# Side-chain replacements in a minibinder against ApaG

The target was the bacterial protein ApaG.

Target sequence: MLEKSVTQGIEVEVESFFVPEQSDKNHSRYFFSYRVRISNTSRIPVQLVARSWVITDGHGRTESVEGAGVIGQQPKLRPGEVFEYESFCPLETPTGTMRGSYQMLCLESGDNFQAEIPSFFLVEPSSFH

Starting binder sequence: MRRLGNMTDEELRAEARRLLAEHPDDVDELLNDVRSSVDQGPVEDAWYYRDLAKAIVEVLEER

All structures and outcomes here were computed, so they describe predicted interface quality and were never checked by experiment.

## Step 1: V43I, W47F, K54R

All three replacements fell in binder helix 3. Val43 touched target Gln22, Phe31 and Phe88, and Lys54 formed a salt bridge with target Glu92. Trp47 lay against target Arg29, Tyr30, Phe31, Pro90 and Leu91 and hydrogen-bonded to the Gln22 backbone.

The variant ranked far worse than its parent, the starting design, and could not be placed reliably. Phenylalanine lacks tryptophan's ring NH and some of its surface, a plausible cost, though the replacements were not tested separately.

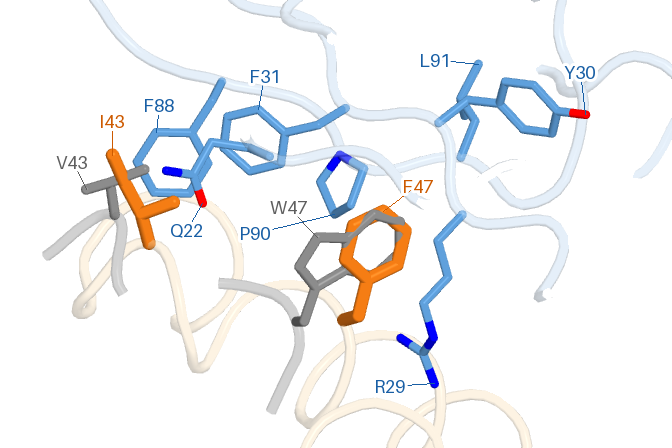
W47F and V43I near target Gln22, Phe31 and Pro90, with old side chains gray, new ones orange and target residues blue. Only one of the repeated predictions is pictured each time, with dashes for its possible hydrogen bonds; the text goes by what most predictions agree on, which may be fewer bonds.

## Step 2: D51N

Asp51, in binder helix 3, formed a salt bridge with target Arg29.

The predicted effect was strongly negative, leaving no dependable binding geometry. Asparagine keeps roughly the shape of aspartate without its charge, which suggested that the negative charge facing Arg29 mattered.

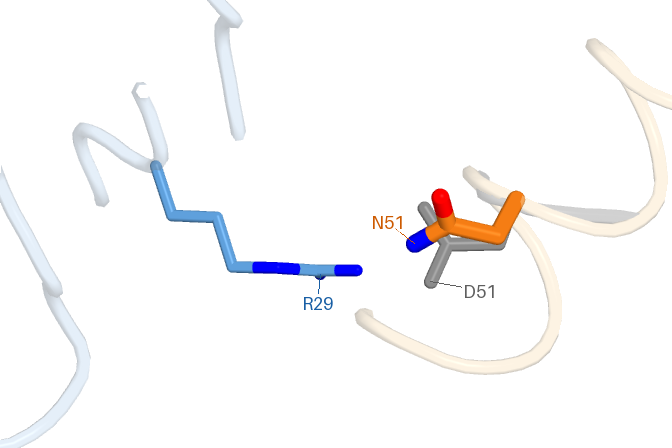
D51N overlaid on the parent's pose, beside target Arg29.

## Step 3: L4F, N32D, Q40D

Binder Leu4 sat in a loop with no lasting target contact. In helix 2, Asn32 hydrogen-bonded to the backbone of target Glu66, while Gln40 rested against target Arg51 and bonded to the Gly72 backbone.

Predicted binding was much weaker, and the binder's placement became uncertain. An aspartate at position 32 may have been repelled by target Glu66, but no single replacement could be blamed.

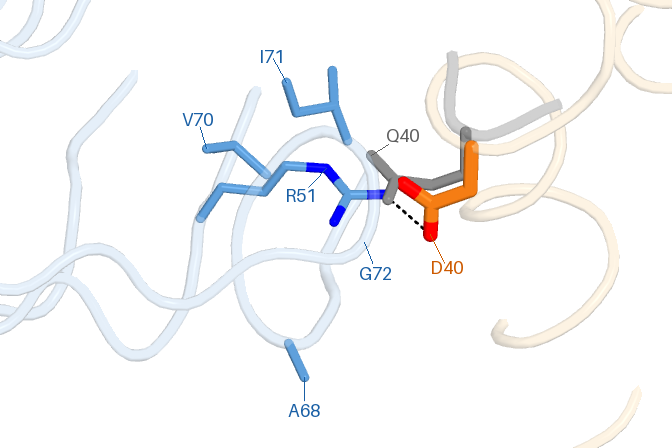
Q40D near target Arg51, Ile71 and Gly72.

## Step 4: N32Y

Binder Asn32, the hydrogen-bond partner of the target's Glu66 backbone, was replaced alone.

The modelled interface deteriorated. Tyr32 lay against target Glu66 and Gly67, but the hydrogen bond was gone. A short polar side chain probably suited this stretch of backbone better than a bulky ring did.

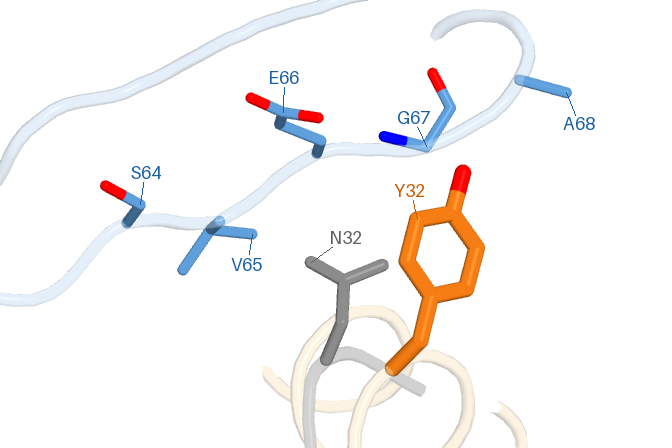
N32Y beside target Val65, Glu66 and Gly67.

## Step 5: R35L, R50G

Arg35, in binder helix 2, formed a salt bridge with target Glu63. Arg50, in helix 3, paired with target Glu92 and both touched Pro90 and hydrogen-bonded to its backbone.

The pair was predicted to destabilize the complex severely, and no trustworthy pose emerged. Removing both positive charges probably weakened the attraction to these glutamates, and glycine may also have loosened the helix.

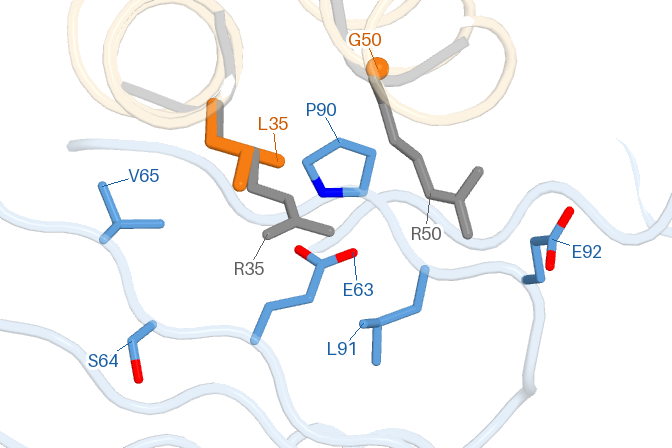
R35L and R50G overlaid on the parent's pose, with target Glu63, Pro90 and Glu92.

## Step 6: D39T, W47E

Asp39, in binder helix 2, made a salt bridge with target Arg51 and used its backbone to hydrogen-bond to target Ser87. Binder Trp47 covered the target patch around Phe31 and Pro90.

This design ranked far below the parent, with no credible docked arrangement. Putting a charged glutamate against a largely nonpolar patch was a likely cause, although D39T may have contributed.

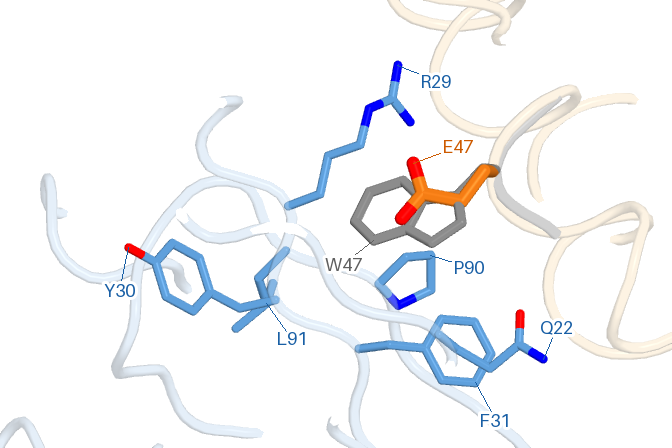
W47E overlaid on the parent's pose, near target Arg29, Phe31 and Pro90.

## Step 7: V38I, Q40N, R50M

Val38, in binder helix 2, touched target Pro90. Binder Gln40 contacted target Arg51 and Gly72, and binder Arg50 engaged target Pro90 and Glu92.

Predicted binding was essentially unchanged, and the parent was kept. Ile38 still met Pro90, Asn40 hydrogen-bonded to the backbone of target Ile71, and Met50 lay along target Pro90, Leu91 and Glu92. The salt bridge at position 50 thus appeared dispensable, perhaps because nonpolar contact compensated.

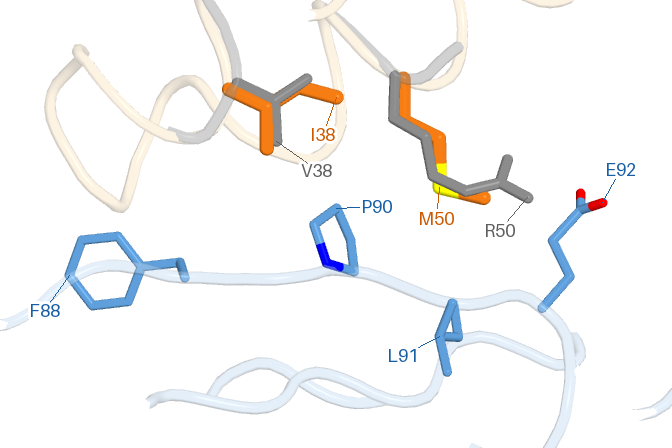
R50M and V38I with target Phe88, Pro90, Leu91 and Glu92.

## Step 8: W47L

Leucine replaced binder Trp47, which reached from the target's Gln22 backbone across Phe31 to Pro90 and Leu91.

The predicted effect was negative. Leu47 touched only target Arg29 and Phe31, without the bond to Gln22, and binder Ser36 lost a hydrogen bond to target Arg51. Hydrophobicity alone seemed insufficient at a site that suited tryptophan's broad ring and NH donor.

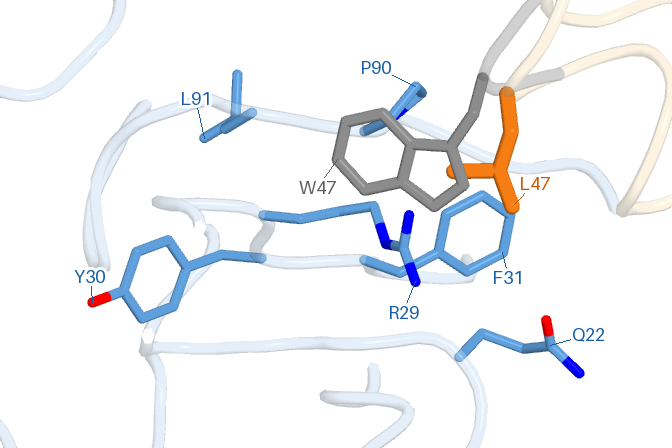
W47L among target Gln22, Arg29, Phe31 and Pro90.

## Step 9: D51W

Tryptophan took the place of binder Asp51, the salt-bridge partner of target Arg29.

The variant ranked worse. Trp51 leaned on target Arg29 and Glu92, but that contact apparently did not repay the lost charge pairing. It may explain why the setback was milder than with asparagine.

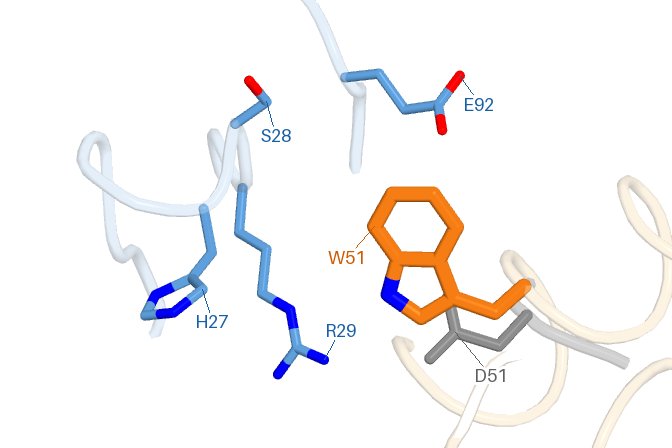
D51W near target Arg29 and Glu92.

## Step 10: N32L, A46R

Binder Asn32 bonded to the backbone of target Glu66, and Ala46, in helix 3, sat against target Phe31.

The modelled interface deteriorated sharply, and its contacts could not be assigned with confidence. Leucine's side chain cannot hydrogen-bond, and a long, charged arginine may have fitted poorly against Phe31. Either could have been responsible.

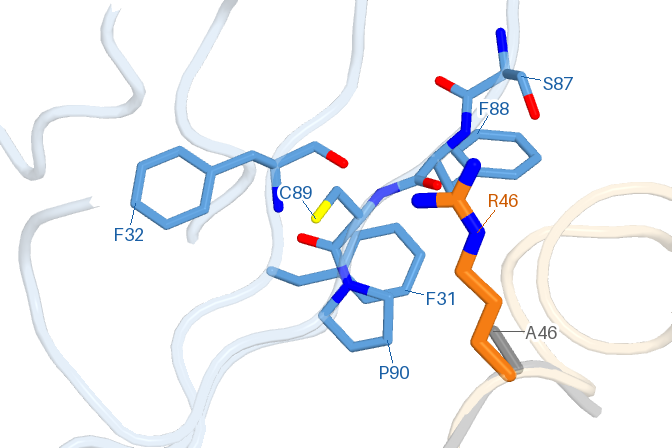
A46R overlaid on the parent's pose, near target Phe31, Phe88 and Pro90.

## Step 11: S36Y, D51W

Ser36, in binder helix 2, hydrogen-bonded to target Arg51 through both side chain and backbone. Binder Asp51 paired with target Arg29.

Predicted binding was far weaker, with no well-defined pose. Since D51W alone had cost less, Tyr36 probably added to the damage, perhaps by crowding the surface around target Arg51.

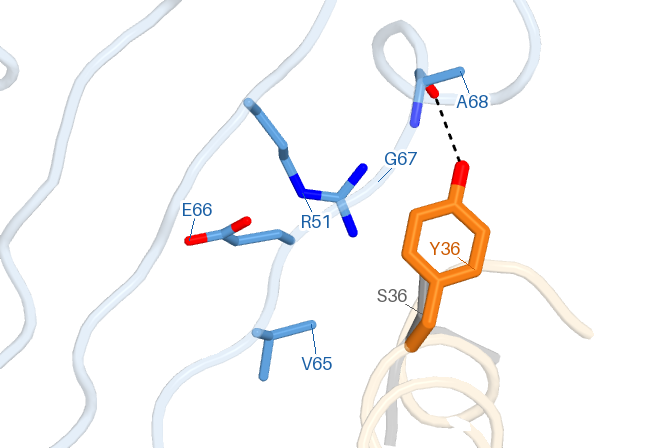
S36Y near target Arg51, Val65 and Ala68.

## Step 12: S36Y, A46V

Two small binder residues were enlarged: Ser36, bonded to target Arg51, and Ala46, next to target Phe31.

The combination was predicted to destabilize the complex greatly and gave no reliable placement. Both designs carrying Tyr36 had fared badly, consistent with limited room there, though valine at position 46 may also have been too bulky.

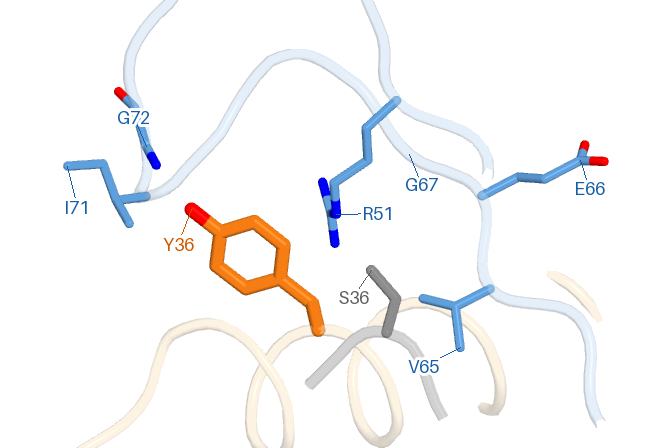
S36Y with target Arg51, Glu66, Ile71 and Gly72.

## Step 13: R50H

Histidine replaced binder Arg50, which bonded to the backbone of target Pro90 and formed a salt bridge with Glu92.

The modelled interface improved, and this design became the parent. His50 stayed against Pro90 and hydrogen-bonded to Glu92. Elsewhere, binder Ser36 lost its backbone bond to target Arg51, and binder Asp51 came near the like charge of target Glu92. A compact ring may have fitted well here, but the contacts did not readily explain the gain.

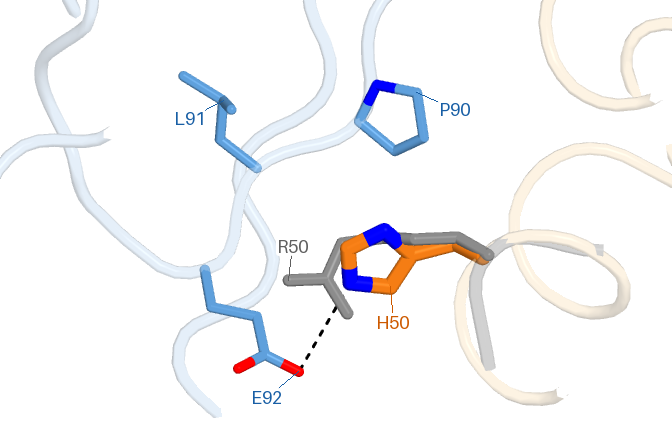
R50H beside target Pro90, Leu91 and Glu92.

## Step 14: R35K, Q40H, K54A

In the new parent, Arg35 and Lys54 paired with target Glu63 and Glu92, respectively. Binder Gln40 touched target Arg51 and bonded to the backbones of Ile71 and Gly72.

Predicted binding weakened. Lys35 met target Val65 instead of Glu63, His40 touched Ile71 without hydrogen-bonding, and Ala54 had no persistent partner. The lost salt bridges and hydrogen bonds probably accounted for the decline, in unknown shares.

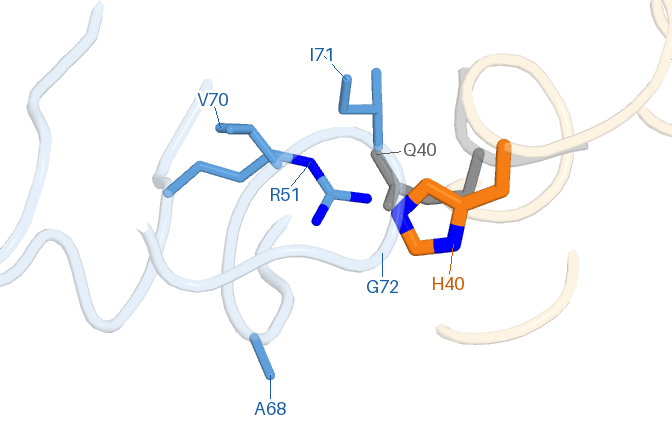
Q40H near target Arg51, Ile71 and Gly72.

## Step 15: S36A, Q40E

Both binder positions faced target Arg51. Ser36 hydrogen-bonded to it, while Gln40 lay against it and bonded to the target backbone at Ile71 and Gly72.

The predicted effect was positive, and both replacements were carried forward. Glu40 formed a salt bridge with Arg51, and Ala36 bonded to that arginine through its backbone. The new charge pair was a plausible reason, although its effect was not separated from that of helix-favoring alanine.

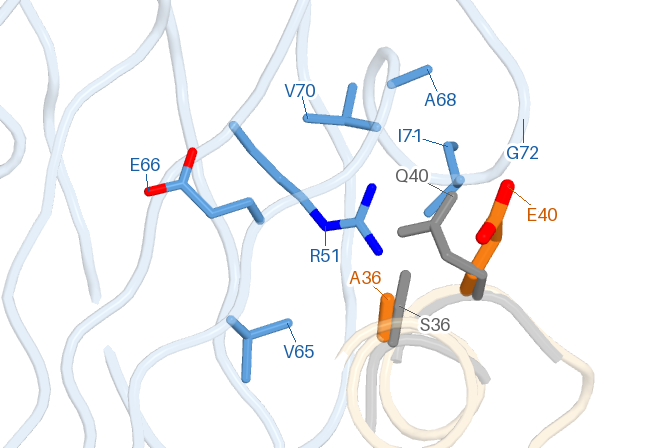
Q40E and S36A around target Arg51, Val65 and Ile71.

## Step 16: N6G, V38A, D39M

Binder Asn6, in a loop, made no sustained target contact, and Val38 touched target Pro90. Binder Asp39 paired with target Arg51 and hydrogen-bonded to Tyr34 and, through its own backbone, to Ser87.

The set was predicted to stabilize the complex and passed into the parent. Met39 nestled against target Trp53, Ile55 and Val65, kept the Ser87 bond and added a backbone-to-backbone bond with Phe88. Ala38 only grazed target Phe88 and Pro90, and Gly6 remained uninvolved. Binder Glu40 gained contact with target Ile71, including a bond to its backbone, and binder Trp47 regained contact with target Leu91. Binder Ala36 lost its bond to Arg51, and Lys54 sat less snugly against target Glu92.

Methionine may have exploited a hydrophobic patch while Glu40 kept target Arg51 paired, but the gain could be credited only to the whole set.

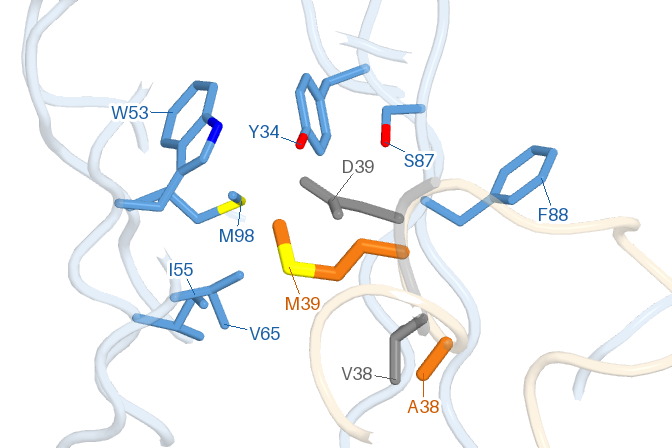
D39M and V38A among target Trp53, Ile55, Val65 and Phe88.

## Step 17: A36S, S37A

In binder helix 2, Ala36 lightly brushed target Arg51 and Val65, while Ser37 had no regular target partner.

The predicted effect was neutral, so the parent stayed. Ser36 hydrogen-bonded to Arg51 again, Ala37 made no lasting contact, and binder Glu40 settled against target Arg51 and Val70. These additions brought no evident benefit, suggesting that either small residue could serve at position 36.

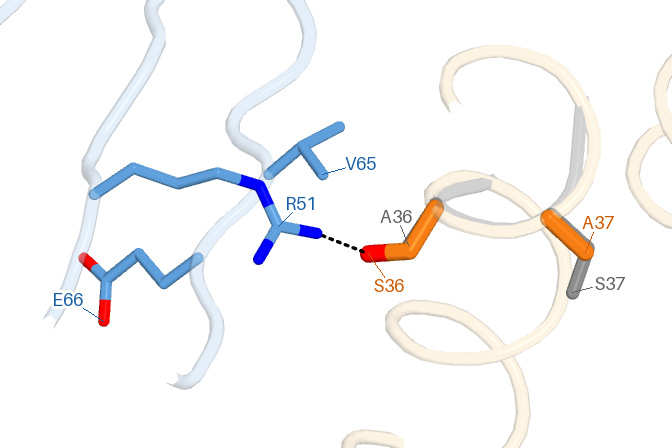
A36S and S37A near target Arg51, Val65 and Glu66.

## The resulting design and what ApaG favored

The best design came from step 16 and ranked far better than the start, with a confidently predicted interface. It carried N6G, S36A, V38A, D39M, Q40E and R50H.

Final binder sequence: MRRLGGMTDEELRAEARRLLAEHPDDVDELLNDVRASAMEGPVEDAWYYHDLAKAIVEVLEER

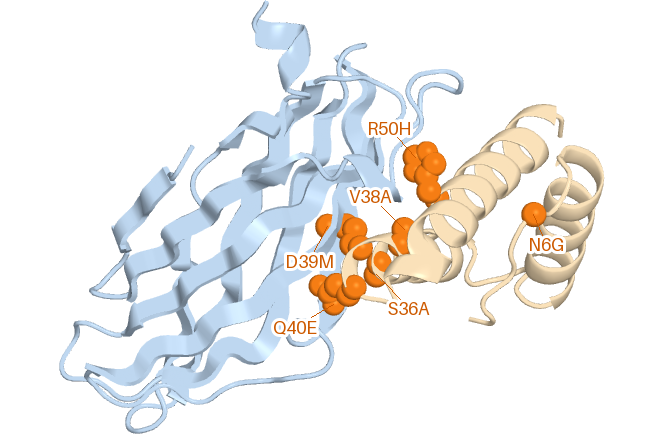
The final complex, with the target pale blue, the binder pale orange and side chains that differ from the start as orange spheres.

On binder helix 2, the predictions favored Asn32 for bonding to the target's Glu66 backbone and Arg35 for pairing with target Glu63. They also favored hydrophobic Met39 against target Trp53, Ile55 and Val65, and acidic Glu40 opposite target Arg51, although each arrived alongside other replacements.

On helix 3, they favored Trp47 across the target's Phe31 and Pro90 patch, supported by compact, nonpolar Val43 and Ala46. Acidic Asp51 paired with target Arg29 and basic Lys54 with target Glu92, while histidine outranked arginine at position 50.

The clearest things to avoid, according to the predictions, were shrinking binder Trp47, removing the charge of Asp51 and trading the hydrogen bond of Asn32 for bulk. Larger side chains at binder positions 36 and 46 also looked unfavorable, though they were tried only in combinations.